# Designing a minibinder against methionyl-tRNA formyltransferase

The site on this Actinomycetota methionyl-tRNA formyltransferase is built mostly from loops, where hydrophobic side chains lie among charged ones and exposed backbone. An 84-residue minibinder has to cover the greasy patches without stranding the polar groups beside them. All structures and binding outcomes here are computed, not measured.

Target sequence: MSPADQPRRIAFLGSPALAVPVLEALVGHGYEVPLVVTRADKRRGRGGELSPSPVKAAAQRLGLAVTDQVDELLEVGADVGVVVAFGRIIKPHVLTQVPLVNLHFSLLPRWRGAAPVERAILAGDHRTGVCLMDVAQELDTGGVYRRAEVEIGPDETLEELRSRLVALGTALLVDALHEGLGPPEPQVGEPTYAAKVDPAELRLDWARSAVELSRVVRLGRAWTTAAGRRLIVWRSRLGDGALEGPPGTLAGTSVATGQGSLELLEVQPEGRGRQAAEAWRRGARVADGEQLGR

Starting binder: MSLIEKFRRADEERKERLVRLAMAIQYMQDDDDSEAWRKVRAAAKKVVENPDDDAAMENLLEAVEKLPEDDREAIIEQIEEALR

Modelled complex:
Amino acid sequence: MSPADQPRRIAFLGSPALAVPVLEALVGHGYEVPLVVTRADKRRGRGGELSPSPVKAAAQRLGLAVTDQVDELLEVGADVGVVVAFGRIIKPHVLTQVPLVNLHFSLLPRWRGAAPVERAILAGDHRTGVCLMDVAQELDTGGVYRRAEVEIGPDETLEELRSRLVALGTALLVDALHEGLGPPEPQVGEPTYAAKVDPAELRLDWARSAVELSRVVRLGRAWTTAAGRRLIVWRSRLGDGALEGPPGTLAGTSVATGQGSLELLEVQPEGRGRQAAEAWRRGARVADGEQLGR
Amino acid sequence: MSLIEKFRRADEERKERLVRLAMAIQYMQDDDDSEAWRKVRAAAKKVVENPDDDAAMENLLEAVEKLPEDDREAIIEQIEEALR
Repeated sequence: MSPADQPRRIAFLGSPALAVPVLEALVGHGYEVPLVVTRADKRRGRGGELSPSPVKAAAQRLGLAVTDQVDELLEVGADVGVVVAFGRIIKPHVLTQVPLVNLHFSLLPRWRGAAPVERAILAGDHRTGVCLMDVAQELDTGGVYRRAEVEIGPDETLEELRSRLVALGTALLVDALHEGLGPPEPQVGEPTYAAKVDPAELRLDWARSAVELSRVVRLGRAWTTAAGRRLIVWRSRLGDGALEGPPGTLAGTSVATGQGSLELLEVQPEGRGRQAAEAWRRGARVADGEQLGR
Repeated sequence: MSLIEKFRRADEERKERLVRLAMAIQYMQDDDDSEAWRKVRAAAKKVVENPDDDAAMENLLEAVEKLPEDDREAIIEQIEEALR
């Protein structure tokens, strides 16, 4: 279904924190947001108290109607629905009655799916971007209304890149809504898929290359063990060359890997705050030569 | 006629549509990381890996039955559309 040329009433569909700036920008640019659709509240921590999604919390703060029932879109007379990181299959009867557009954080058809920014970093991509696309029945297959590219910095973290992509995508969306979307262009080329990042993928396997490990560190909350205790590695850089010893061998703040070495810059030992790796080494009971990840 | 029976009678085009739906399920962003959803995604992966294996699709349909009602209905509606 095609969106109106100059939409004014915009429904919003999204759940995670990364979607909140987009919702805020729609309101801030004077669009009427008659309904926000988000996930149901989830139990959080021990004790089982329900916690709203970040988008629900933002909608409540902004005084917007909010629901976890997608079918309510049919009752509010929206000109278009804007979808950002909304992880539910939308029923065909909704798709035929309300035009929906999705802000997707990749250069489609590359990285269709749940974790496009993460997978771009893990794959070592030099470029990524945002697409504003039509929502179709099949996953991330709709035509593209607008796209914008950025370069990925060699040391850029997921948090930094995601923030840039959200800002870029927000501007792209607002400009497109003002100008009118026009017809979408079909996606061209072979798709690739961005599966959700499994928590096990965040464990640093020192048998891998330093380059591969640095990409895992850039996602945030990569972890290993040191003398049987957990250690989060928040920042690293590629070392000057190989270190002696098997993968995982620690020398100062540098760690031997399967290929090259990785210098730890910022870490978080179990039960402690984030700290410079050098400060950790001065206080730790971990000797040079100890193997991390055991 | 049950969904399993409709699937068993489906031609290659309809079965291919169901494999594409299984791919969407496998890679969709999950806003609830429940055990039921993890099982559905795992079953969907098996369908994608084994598109001619009727048992894989039947296992997916069984896993879908354990989802919360509105998610279950949404997926069943997509399955019925694919088989139409």

Each candidate is made from the running best and compared with it. Mutations are always in the binder.

## Helix 2 and the following loop

The first candidate, M23P, replaces a helix 2 methionine that rests against target Y193. The result is a predicted loss, and the starting design remains the running best. The binder has no reliable placement, probably because proline lacks the backbone NH that a helix needs.

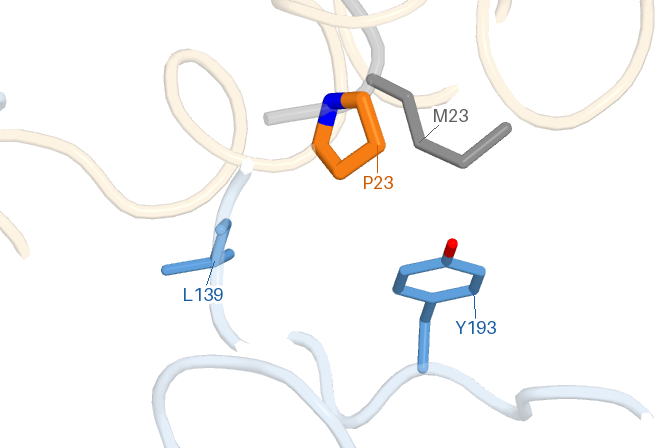
M23P near target L139 and Y193, with the old side chain gray, the new one orange and target residues blue. These views use one predicted model apiece and draw its polar contacts as dashes; the text goes by what most predictions agree on, which may be fewer bonds.

D30I changes a loop aspartate that only grazes target G87 and K196. It is predicted to boost binding and becomes the running best. I30 lies against target I89, as binder W37 now does, and binder D31 gains a backbone hydrogen bond with target G87. Some contacts elsewhere lapse, but covering I89 with hydrophobic groups plausibly outweighs them.

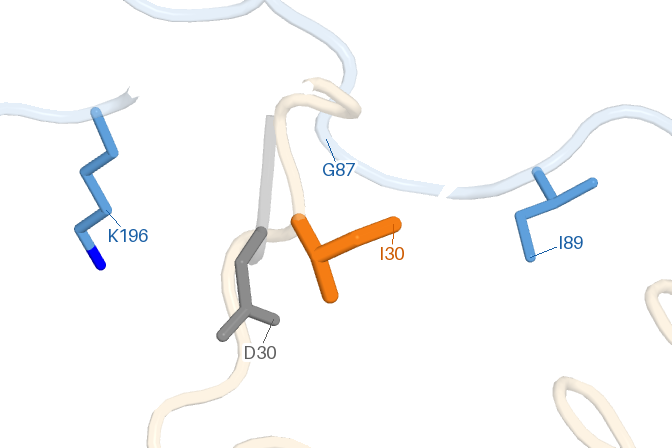
D30I with target G87, I89 and K196.

I30Q swaps that isoleucine, in contact with target I89, for glutamine. Predicted binding is far weaker, so I30 stays. No dependable pose emerges. Since both aspartate and glutamine fare worse than isoleucine, the position seems to prefer a nonpolar side chain.

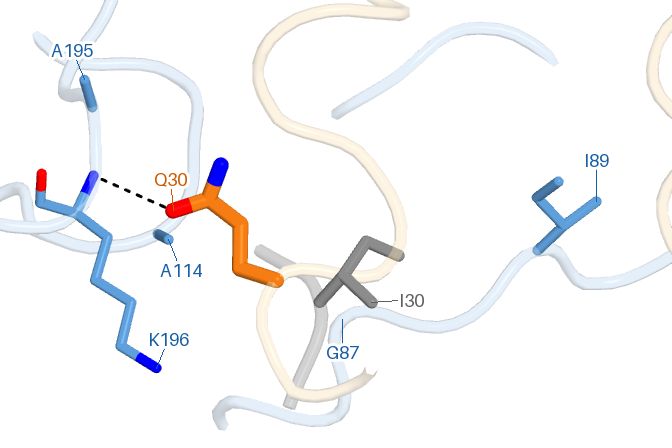
I30Q with target G87, I89, A114, A195 and K196.

## Helix 5 and the flanking contacts

The next candidate pairs M23F with E77G. M23 touches target Y193, while E77 touches target P92 and hydrogen-bonds to the side chain and backbone of H93. Predicted binding hardly moves, and the running best stands. F23 keeps the Y193 contact, whereas G77 makes no lasting contact. The H93 bonds may be dispensable, unless phenylalanine offsets their loss.

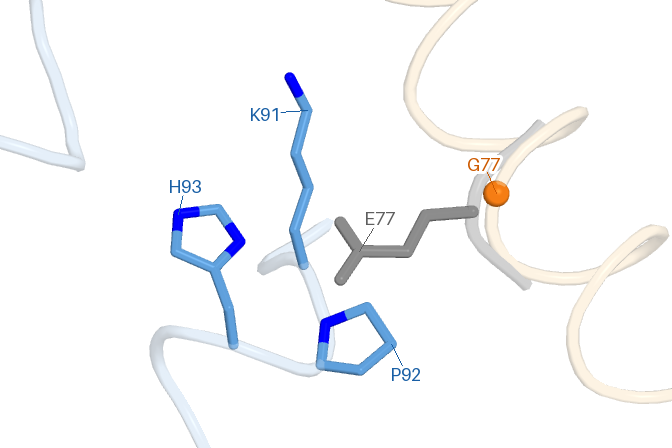
E77G with target K91, P92 and H93.

Q78H alters a helix 5 glutamine whose only steady partner at this stage is target P92. A large predicted gain makes this the running best. H78 keeps that contact and hydrogen-bonds to the backbone of target I90, while binder E77 settles against target K91 and H93. Glutamine made an I90 bond in the starting design, so the more rigid ring may simply hold that geometry better.

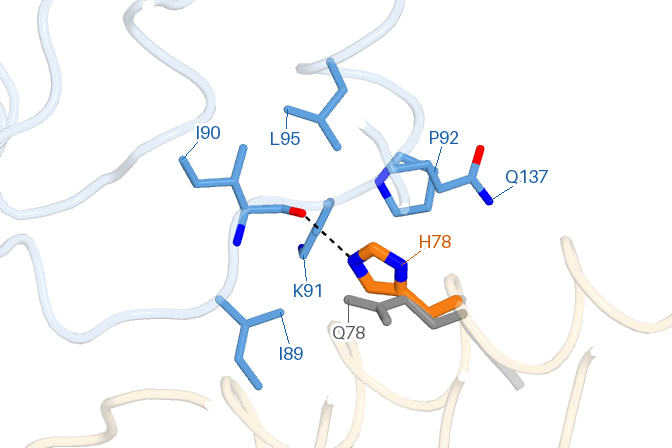
Q78H with target I89, I90, K91, P92, L95 and Q137.

Q29M and R41A come together. Q29 sits against target A114, and R41, in helix 3, is near the like charge of target K196. The pair is predicted to diminish binding and is dropped. The binder adopts a different pose, with M29 on K196 and A41 making no steady contact. Any relief from charge repulsion appears insufficient, though the two effects cannot be separated.

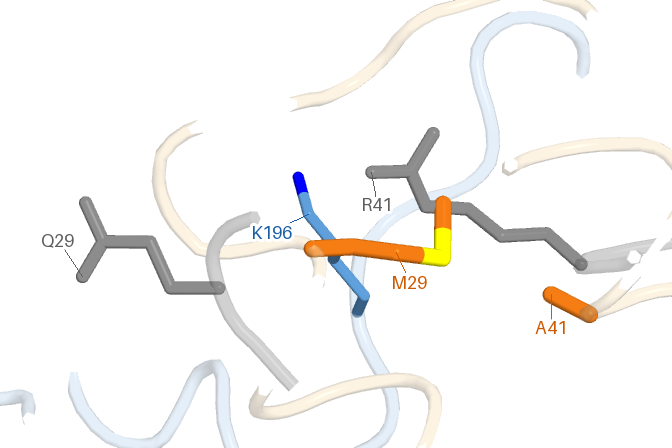
Q29M and R41A with target K196, the old binder overlaid on the new pose.

Another candidate combines M28V and D31Y in the loop, where M28 touches target I89 and D31 shares a backbone hydrogen bond with target G87. Predicted binding is essentially unchanged, and neither is kept. V28 meets target L139 instead. Y31 retains the G87 bond, reaches target S15, P16 and F86, and hydrogen-bonds to the A85 backbone. This wider footprint brings no net predicted benefit, for reasons the contacts leave unclear.

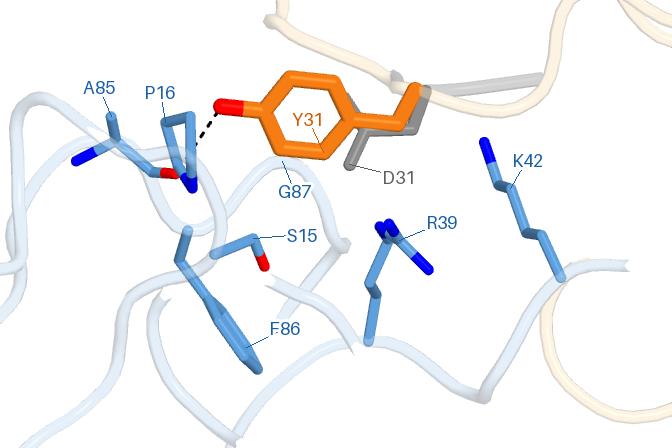
D31Y with target S15, P16, R39, K42, A85, F86 and G87.

A74V enlarges a helix 5 alanine nestled against target I89 and K91. The predicted loss is large, and alanine is retained. V74 touches the same residues, while binder E77 stops resting against target H93 and binder H78 picks up I89. These modest shifts explain little, but a branched side chain may crowd a tight spot, and valine suits helices less than alanine does.

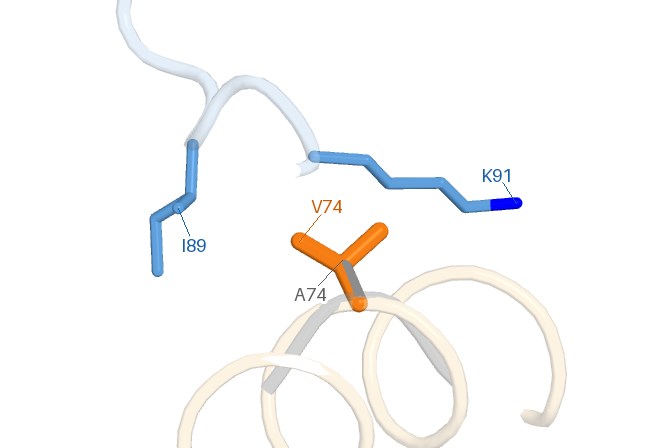
A74V with target I89 and K91.

A74R puts a long, positive side chain in place of the same alanine beside target I89 and K91. This is predicted to diminish binding sharply, leaving the running best as it is. The complex has no trustworthy pose. Limited room would account for both valine and arginine, and the latter may also be repelled by target R88 and K91.

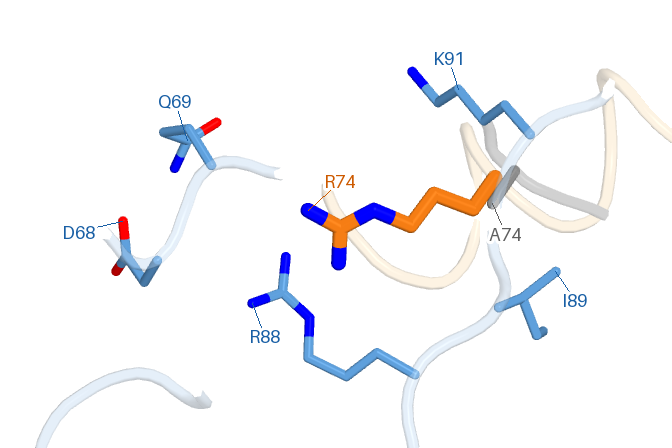
A74R with target D68, Q69, R88, I89 and K91.

## Around target I89 and L139

A24L and Q29P change a helix 2 alanine that just brushes target L139 and the loop glutamine against target A114. Predicted binding is stronger, and both join the running best. L24 spans target I89 and L139, and P29 keeps the A114 contact. Binder Y27 also meets L139, and binder D70 hydrogen-bonds to target Q69. Leucine may fill a hydrophobic gap while proline stiffens the loop, but neither is tested alone.

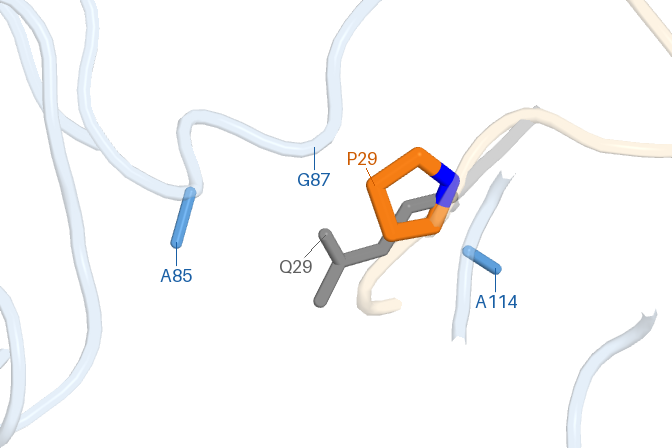
Q29P with target A85, G87 and A114.

I75K and E77V both fall in helix 5. I75 contacts target I89, and E77 lies along target K91, P92 and H93, hydrogen-bonding to the last. The candidate shows a large predicted loss and is discarded. No convincing pose remains. Because E77 was removed earlier with little net effect, a charge against I89 is the likelier cause, although valine could contribute.

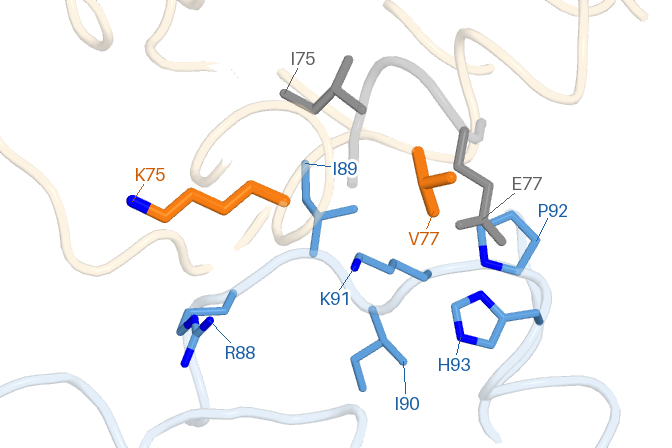
I75K and E77V with target R88, I89, I90, K91, P92 and H93, the variant overlaid on the earlier pose.

## The basic edge, Y193 and P92

D31S removes an aspartate that now forms salt bridges with target R39 and K42, plus a hydrogen bond to K42 involving backbone. Predicted binding is weaker, so D31 stays. S31 keeps only a backbone hydrogen bond with target G87. Lost charge pairing is a likely reason. Tyrosine was tolerated here, but in an earlier design lacking those bridges, and with extra contacts of its own.

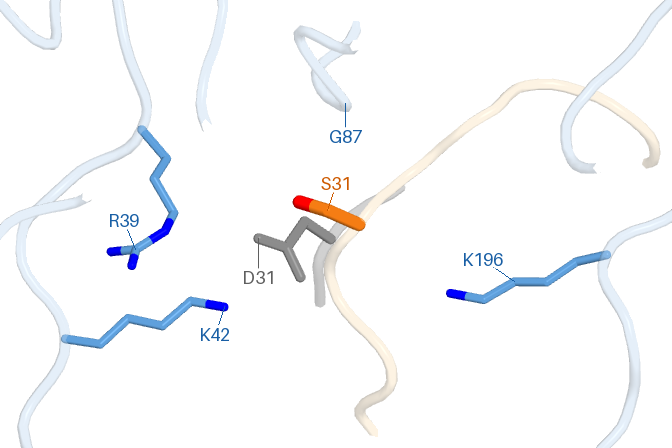
D31S with target R39, K42, G87 and K196.

M23I returns to the methionine against target Y193. The prediction is about level, and methionine is kept. I23 makes the same contact, which suggests, together with phenylalanine, that various hydrophobic shapes serve if the helix is intact.

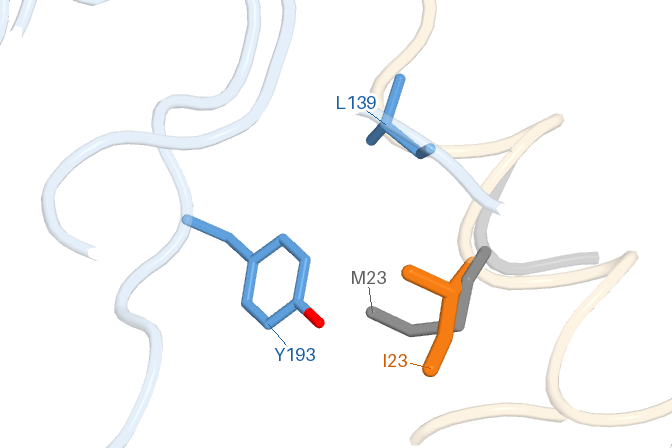
M23I with target L139 and Y193.

I25V and M28G trim an isoleucine at the fringe of target I89 and a methionine lying on target R88 and L139. With no clear change in predicted binding, the running best holds. V25 stays marginal, and G28 only skims target A114 and L139. Binder D31 loses its bridge to target R39, while binder I30 gains contacts with target I89 and K196, so the loop may compensate by rearranging.

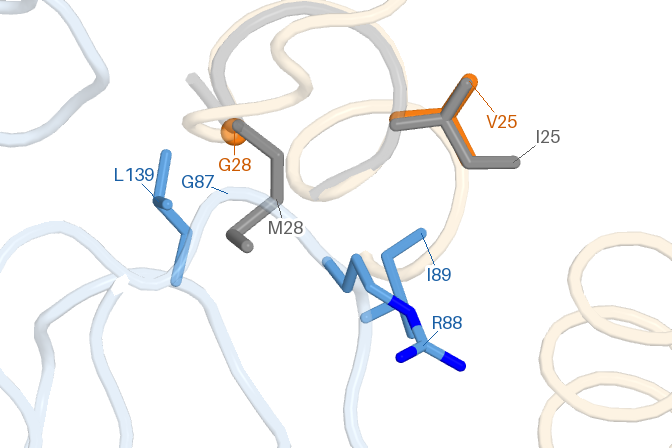
M28G and I25V with target G87, R88, I89 and L139.

E81V replaces a helix 5 glutamate next to target P92. Predicted binding stays much the same, and the mutation is not adopted. V81 also touches P92, so this contact probably does not depend on charge.

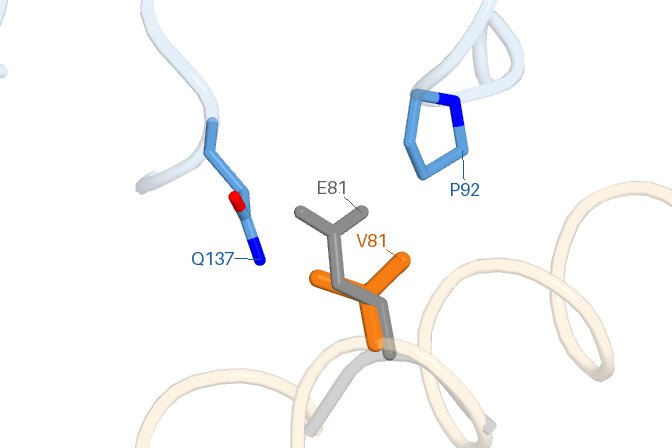
E81V with target P92 and Q137.

Y27H changes a tyrosine that contacts target L139, Y193, A194 and A195 and forms a backbone hydrogen bond with target A114. It brings a predicted loss, and Y27 is retained. H27 preserves these contacts except for A194, while the binder's D70 bond to target Q69 and its H78 contact with target Q137 disappear. The smaller, more polar ring probably covers this surface less well.

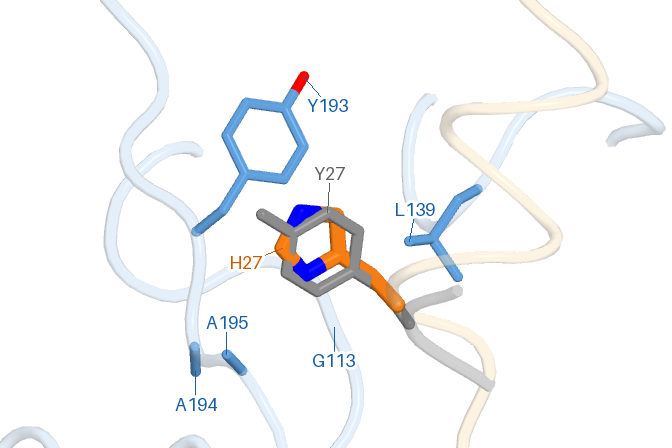
Y27H with target G113, L139, Y193, A194 and A195.

## The interface as a whole

The overall best carries A24L, Q29P, D30I and Q78H. It has a confidently modelled interface and far stronger predicted binding than the start.

Final binder: MSLIEKFRRADEERKERLVRLAMLIQYMPIDDDSEAWRKVRAAAKKVVENPDDDAAMENLLEAVEKLPEDDREAIIEHIEEALR

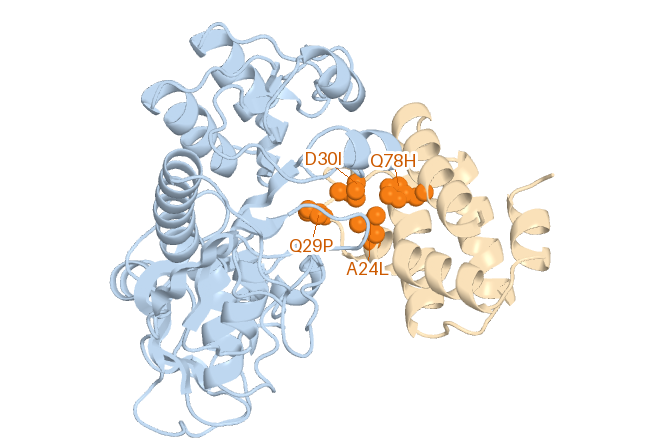
The final complex, with the target pale blue, the binder pale orange and side chains that differ from the start as orange spheres.

The predictions favor hydrophobic cover for target I89 and L139, supplied by binder L24 and I75, although both positions were changed only alongside another. They also favor isoleucine at binder position 30, even though it has no steady target contact in the final model. Tyrosine at 27 suits the surface from target L139 to Y193–A195, and proline at 29 works beside target A114 when paired with L24.

The favored polar anchors are histidine at binder position 78, bonding to the target I90 backbone, and aspartate at 31, facing target R39 and K42. Position 74 is best left as alanine. Positions 25, 28 and 81 appear more forgiving, and 23 accepts several hydrophobic side chains.

The predictions argue against proline at binder position 23, polar residues at 30, bulk at 74, a smaller polar ring at 27 and, less certainly, lysine at 75.